Researcher: The target is the biofilm development protein YmgB/AriR: MQSSIQSNDAPFIDWVKNLIIMAENNDLSSREIESYTAKITEQATQQQMAVIVSQLLNYIRIHQ
The starting design is an 83-residue minibinder: SFDKEAALKKLKRILKKAQKMPIDDPELEEIKQEFVERGEEIVENAEEYSKAELQIVLGFAVGFLGRLRRFRRERERRRREQQ

The two are predicted to dock like this:
């Protein structure tokens, strides 16, 4: 169970992709995206924080 | 409207604050170090990211710093209750 946390990132990646689409379509302002993302992250459990950092790592690797 | 350079400046400031914040939980300290390291890589390679992507990263960073502050407040509250 512990070793599979990083392999189960698809729903979070989908959420991030949807936010990007909404931002590109001007459905959300820069301030709304920042505030929304920040609020969700601030309320995260410690396990969710690990998932968020893992998604950020995957996002960086895809673009590098 | 979105100012990419202002966002990067804010992100850099958040990463410095997070790095200086002592966390007395080994697992959360590891997560914090990973966050700072990845954030610094994004700052160094900012030209490879869209405005939307940087907006989202900045939001994560703001929220992450707030979550660390919440952890410390809760730990401090527990210390007072034990005295």
């Amino acid at each position: 169970m512990q070793s599979s946390i990083q392999s189960n990132d698809a729903p979070f990646i989908d959420w991030v992709k949807n936010l990007i689409i909404m931002a590109e379509n001007n459905d959300l302002s820069s301030r709304e995206i920042e505030s929304y993302t920040a609020k969700i992250t601030e309320q995260a459990t410690q396990q969710q924080m690990a998932v968020i950092v893992s998604q950020l790592l995957n996002y960086i690797r895809i673009h590098q | 409207s979105f100012d990419k350079e202002a966002a990067l400046k804010k992100l850099k400031r958040i990463l410095k604050k997070a790095q200086k914040m002592p966390i007395d939980d080994p697992e959360l300290e590891e997560i914090k170090q990973e966050f700072v390291e990845r954030g610094e890589e994004i700052v160094e390679n900012a030209e490879e990211y869209s405005k939307a992507e940087l907006q989202i990263v900045l939001g994560f960073a703001v929220g992450f710093l707030g979550r660390l502050r919440r952890f410390r407040r809760e730990r401090e509250r527990r210390r007072r209750e034990q005295q």
Where do they meet?

Modeller: Binder helix 2 lies along the target's Met49, Val53, Leu57 and Ile60, while helix 3 reaches its Ile20, Ser30, Thr37 and Met49. All structures and outcomes here are computed, with no experimental confirmation. Each mutant is built on the reference, the best design so far.

Researcher: What does G39V do in helix 2?

Modeller: It is expected to make little difference, so the reference stays. Glycine had no lasting contact, and valine only grazes target Leu57.

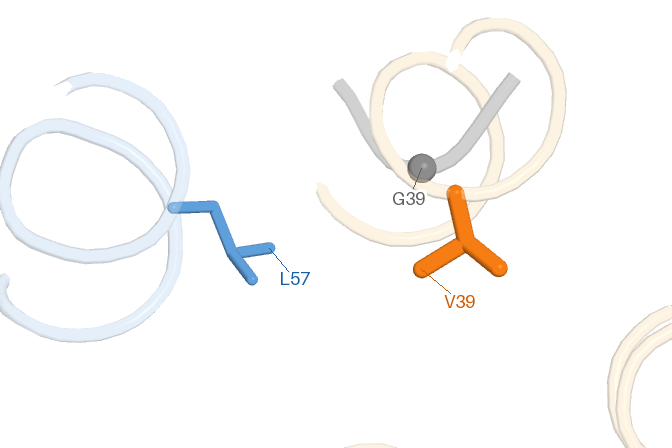
G39V beside target Leu57, with the old side chain gray, the new one orange and target residues blue. Each close-up shows one of several predicted models, with close polar atoms joined by dashes; a bond that most other predictions lack is treated as absent in the text.

Researcher: And A6K, F60L and R75A?

Modeller: No real change is expected, and they are dropped. In helix 3, Phe60 met target Val16, Thr37 and Ile52; leucine, smaller but still hydrophobic, meets Thr37 and Leu56. Binder positions 6 and 75 stay off the interface.

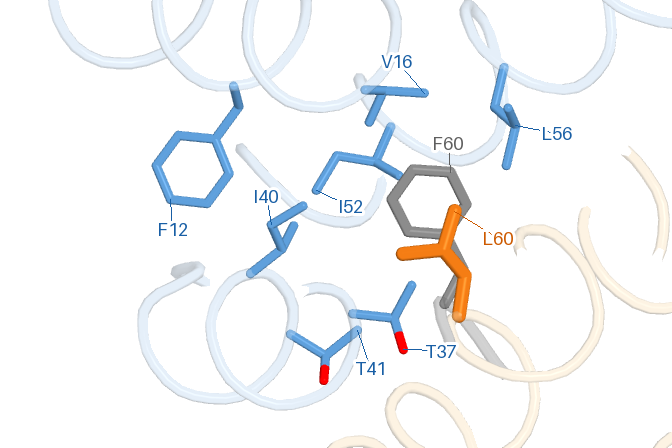
F60L among target Val16, Thr37, Ile52 and Leu56.

Researcher: What about L58H, G59I and R70Y in helix 3?

Modeller: They are expected to hurt badly. Binder Leu58 rested on target Glu34, Gly59 brushed target Thr37 and Ala38, and Arg70 skimmed target Glu42. Isoleucine may crowd the glycine's space, but the mutant cannot be placed reliably.

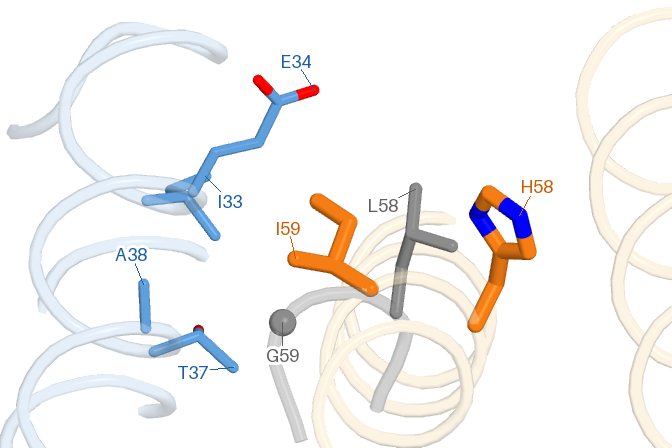
G59I and L58H near target Glu34, Thr37 and Ala38.

Researcher: F35L, R38W, N45H and G63V?

Modeller: This set is expected to hurt, and its docking is uncertain. Binder Phe35 and Arg38 covered target Val53, Leu57 and Ile60, while Asn45 was free. Binder Gly63 lay near target Thr41, where added bulk might fit poorly.

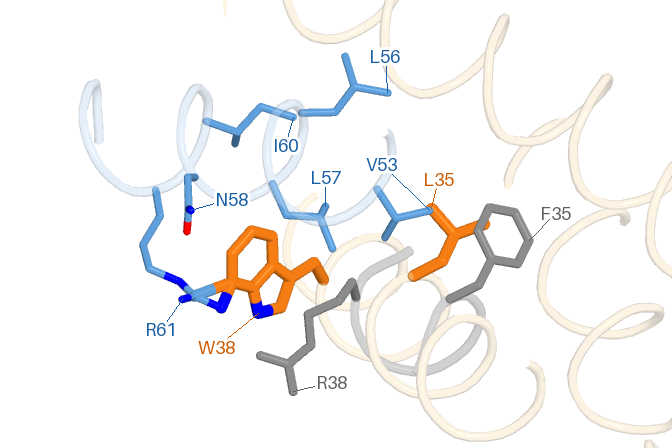
R38W and F35L near target Val53, Leu57 and Ile60.

Researcher: How does N45Y fare?

Modeller: It should be neutral, leaving the reference unchanged. Neither side chain at this helix 2 position holds a target contact.

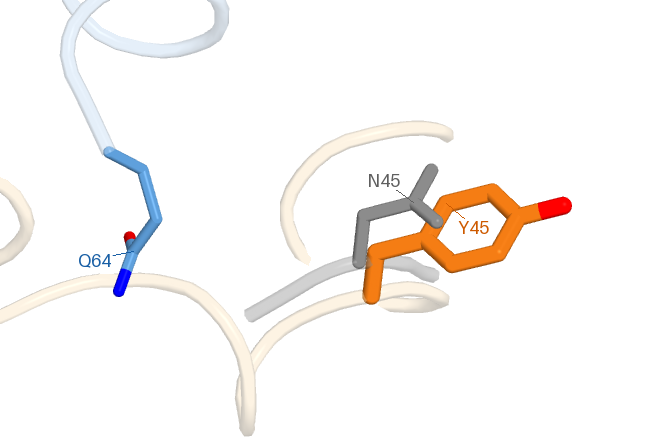
N45Y with target Gln64.

Researcher: L28K, R67I and L68I?

Modeller: Expect these to hurt greatly. Binder Leu28 touched target Gln46, Leu68 had no steady partner, and Arg67 hydrogen-bonded to target Ala44's backbone. Isoleucine's side chain cannot make that bond, a possible cause, though no dependable arrangement emerges.

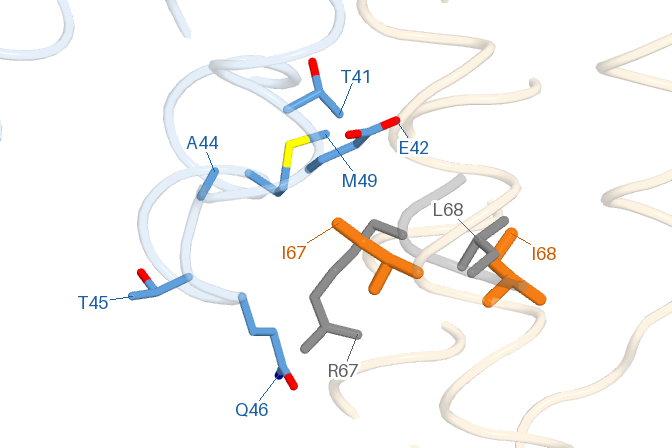
R67I and L68I near target Glu42, Ala44 and Met49.

Researcher: What about L68F?

Modeller: It is expected to help, and becomes the reference. Unlike leucine, phenylalanine just reaches target Met49 from helix 3, perhaps extending the hydrophobic surface. Binder Tyr49 also gains contact with target Arg61, while Lys10 loses its salt bridge to target Glu34, so the ring's light touch may not explain everything.

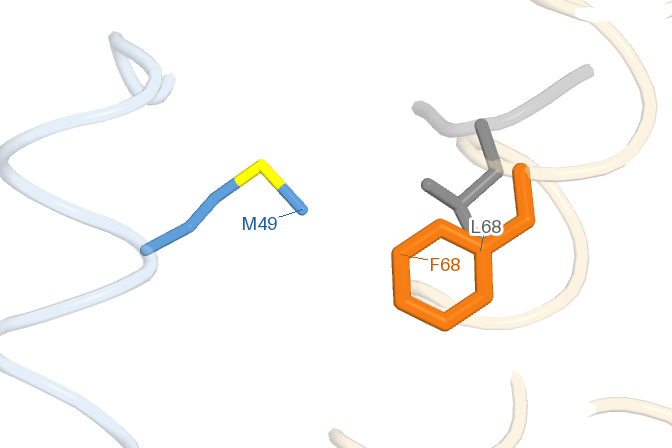
L68F beside target Met49.

Researcher: E48K, E53T and V62K?

Modeller: Together they are expected to help, and all carry forward. Binder Glu53, in helix 3, sat near the likewise negative target Glu24; threonine hydrogen-bonds to it instead and keeps contact with target Ile60. Relieving repulsion is plausible but not isolated: binder position 48 also trades a backbone hydrogen bond to target Gln64 for packing, and Lys62 newly grazes target Glu34.

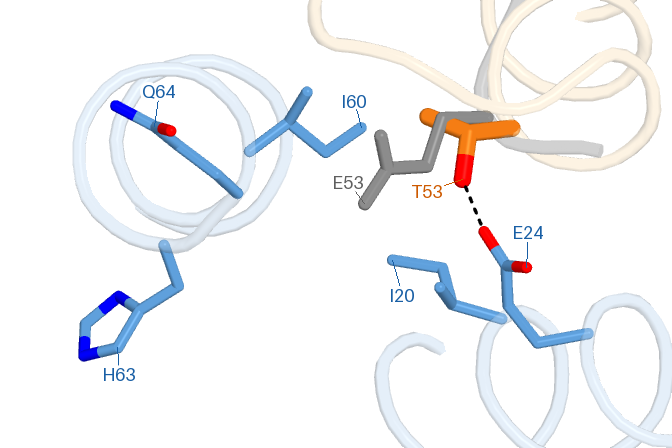
E53T near target Glu24 and Ile60.

Researcher: And E41L, I42L and F64K?

Modeller: This mutant is expected to hurt severely. Binder position 41 loses its salt bridge to target Arg61, and position 42 loosens on target Ile60. In helix 3, lysine keeps Phe64's contacts with target Thr41 and Met49 but loses Ile52 and Val53. A charge probably suits that greasy patch poorly.

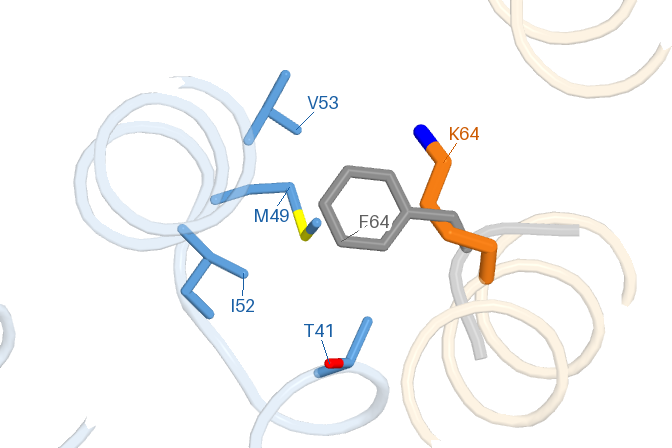
F64K among target Thr41, Met49, Ile52 and Val53.

Researcher: K48M, F68Y and R70F?

Modeller: They are expected to hurt a great deal. Binder Tyr68 sits more fully on target Met49 than phenylalanine did, but Met48 loses target Gln64, and Phe70 loses a faint contact with target Glu42. Removing two positive charges may matter, though the contacts hardly explain so large an effect.

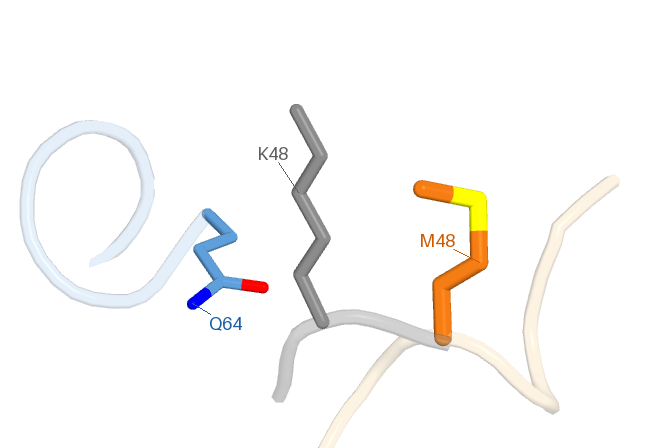
K48M beside target Gln64.

Researcher: What does F35L do alone?

Modeller: It is expected to hurt. Leucine actually packs on target Val53 and Leu57, which the ring only brushed. However, binder Ile31 shifts from target Gln46 and Met49 to Val53, suggesting that phenylalanine helps seat helix 2.

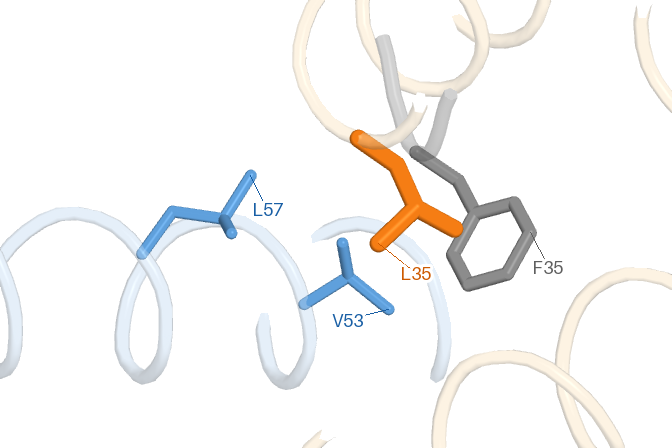
F35L beside target Val53 and Leu57.

Researcher: And its neighbour, E34T?

Modeller: That is expected neither to help nor to hurt, so it is set aside. Threonine firms up glutamate's faint contact with target Val53, to no evident benefit.

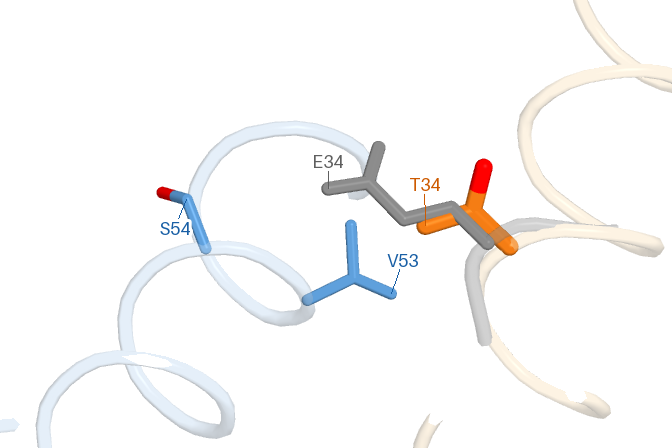
E34T beside target Val53 and Ser54.

Researcher: K12R, E34T, I56T and F60L?

Modeller: The combination is expected to help, and is the new reference. Binder Arg12 stays off the interface, and Thr34 rests on target Val53. Binder Thr56 only skims target Ile20, Ala23 and Ile33, where isoleucine packed, and Leu60 retains target Thr37 and Ile40 from phenylalanine's wider footprint. Smaller helix 3 residues may let helix 2 settle, since its Arg38 gains a hydrogen bond to target Ser54's backbone. No single replacement can take the credit.

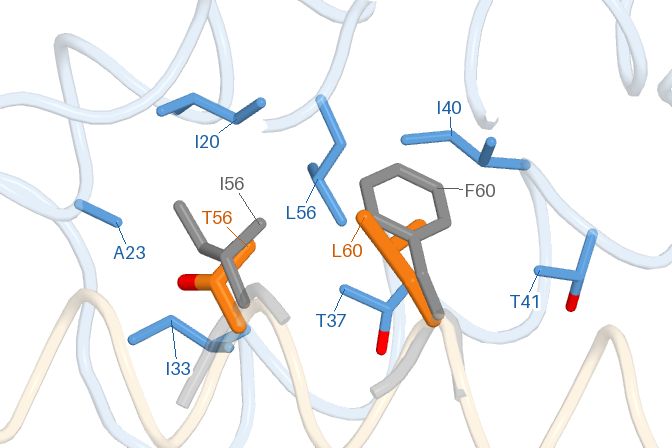
F60L and I56T near target Ile20, Ile33, Thr37 and Ile40.

Researcher: E27H, Q55H, L60H and F64K?

Modeller: These are expected to hurt sharply, leaving no trustworthy placement. Binder Glu27 merely grazed target Gln46, but Gln55 hydrogen-bonded to target Ser30, and Leu60 and Phe64 covered target Ile40 and Ile52 respectively. Polar replacements probably disrupt that packing.

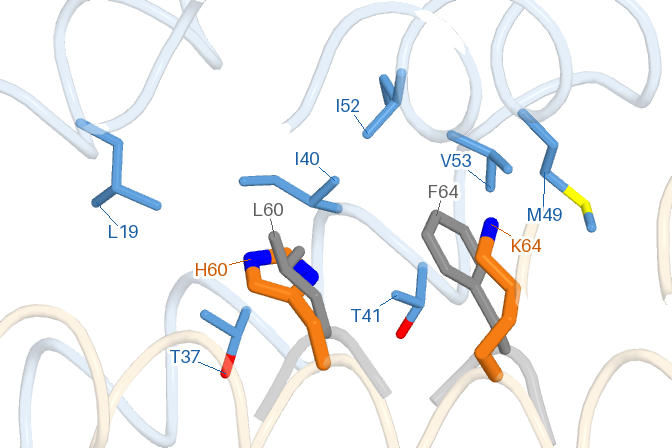
F64K and L60H, laid onto the earlier design's pose, near target Thr37, Ile40, Met49 and Ile52.

Researcher: How about L28I, F35V, I42T and F68L?

Modeller: Expect them to hurt heavily. The original residues touched target Gln46, Val53, Ile60 and Met49 respectively. The new contacts are uncertain, but three replacements shrink hydrophobic side chains, which may leave gaps.

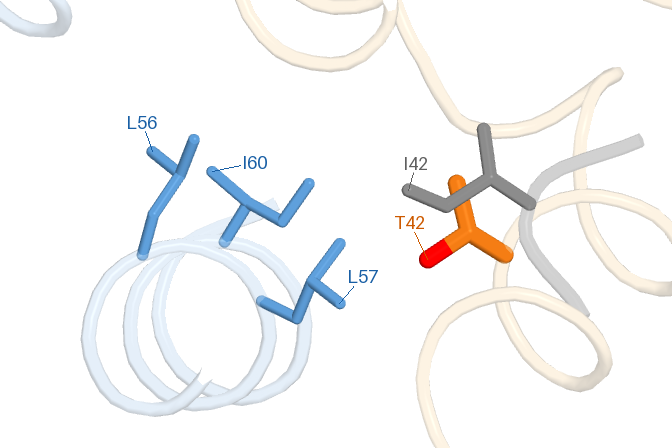
I42T near target Leu56, Leu57 and Ile60.

Researcher: I31V, Q55I and F64M?

Modeller: This trio is expected to hurt greatly. Binder position 31 trades target Gln46 for Val53, which position 64 loses. Binder Ile55 still touches target Ile33 but forfeits glutamine's hydrogen bonds to target Ser30. Any of these could contribute.

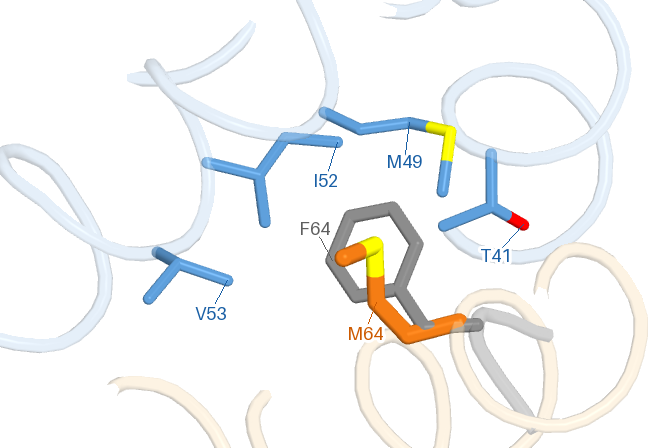
F64M among target Thr41, Met49, Ile52 and Val53.

Researcher: F35V, Y49T, R67D and F68L?

Modeller: They are expected to hurt badly, with no clear docking. The binder loses rings that met target Val53 and Met49, plus the loop tyrosine lying across target Ile60, Arg61 and Ile62. Aspartate also cannot donate arginine's hydrogen bonds to the backbone of target Thr41 and Ala44.

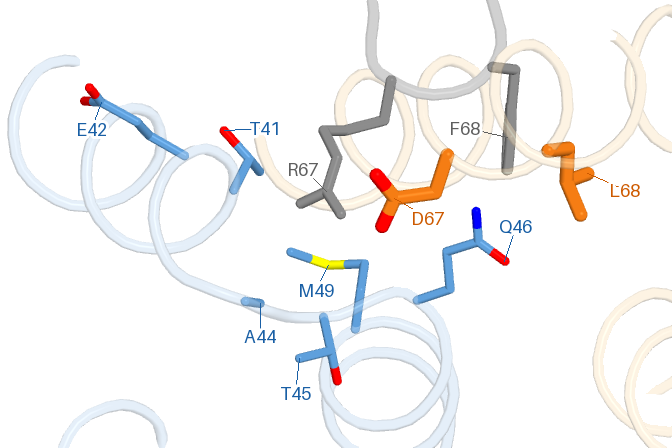
R67D and F68L near target Thr41, Ala44 and Met49.

Researcher: Which design is best overall?

Modeller: The one carrying K12R, E34T, E48K, E53T, I56T, F60L, V62K and L68F, predicted to be far better than the start: SFDKEAALKKLRRILKKAQKMPIDDPELEEIKQTFVERGEEIVENAEKYSKATLQTVLGLAKGFLGRFRRFRRERERRRREQQ

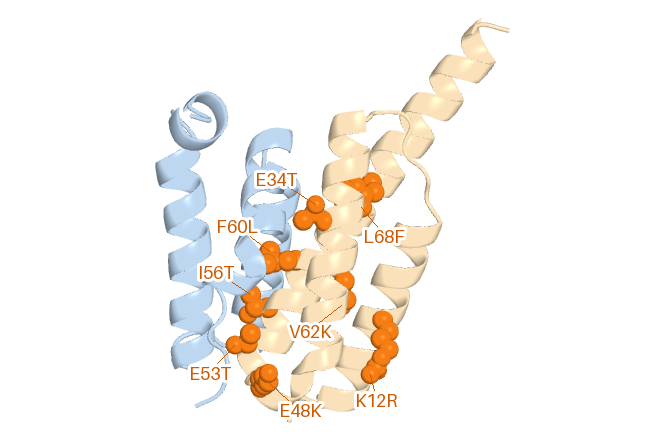
The final complex, with the target pale blue, the binder pale orange and side chains that differ from the start as orange spheres.

Researcher: What does this target want from a binder?

Modeller: The predictions favor hydrophobic cover from target Met49 to Ile60, supplied by binder Ile31, Phe35, Ile42, Tyr49, Phe64 and Phe68. Single replacements support phenylalanine over leucine at binder positions 35 and 68; the other preferences are inferred from grouped changes.

Around that surface, they favor hydrogen-bonding side chains: binder Thr53 for target Glu24, Gln55 for target Ser30, and Arg38 and Arg67 for the target's backbone. Smaller residues are accommodated at binder positions 56 and 60. They argue against an acid facing target Glu24, lysine at binder position 64, and giving up the hydrogen bonds of binder Gln55 or Arg67.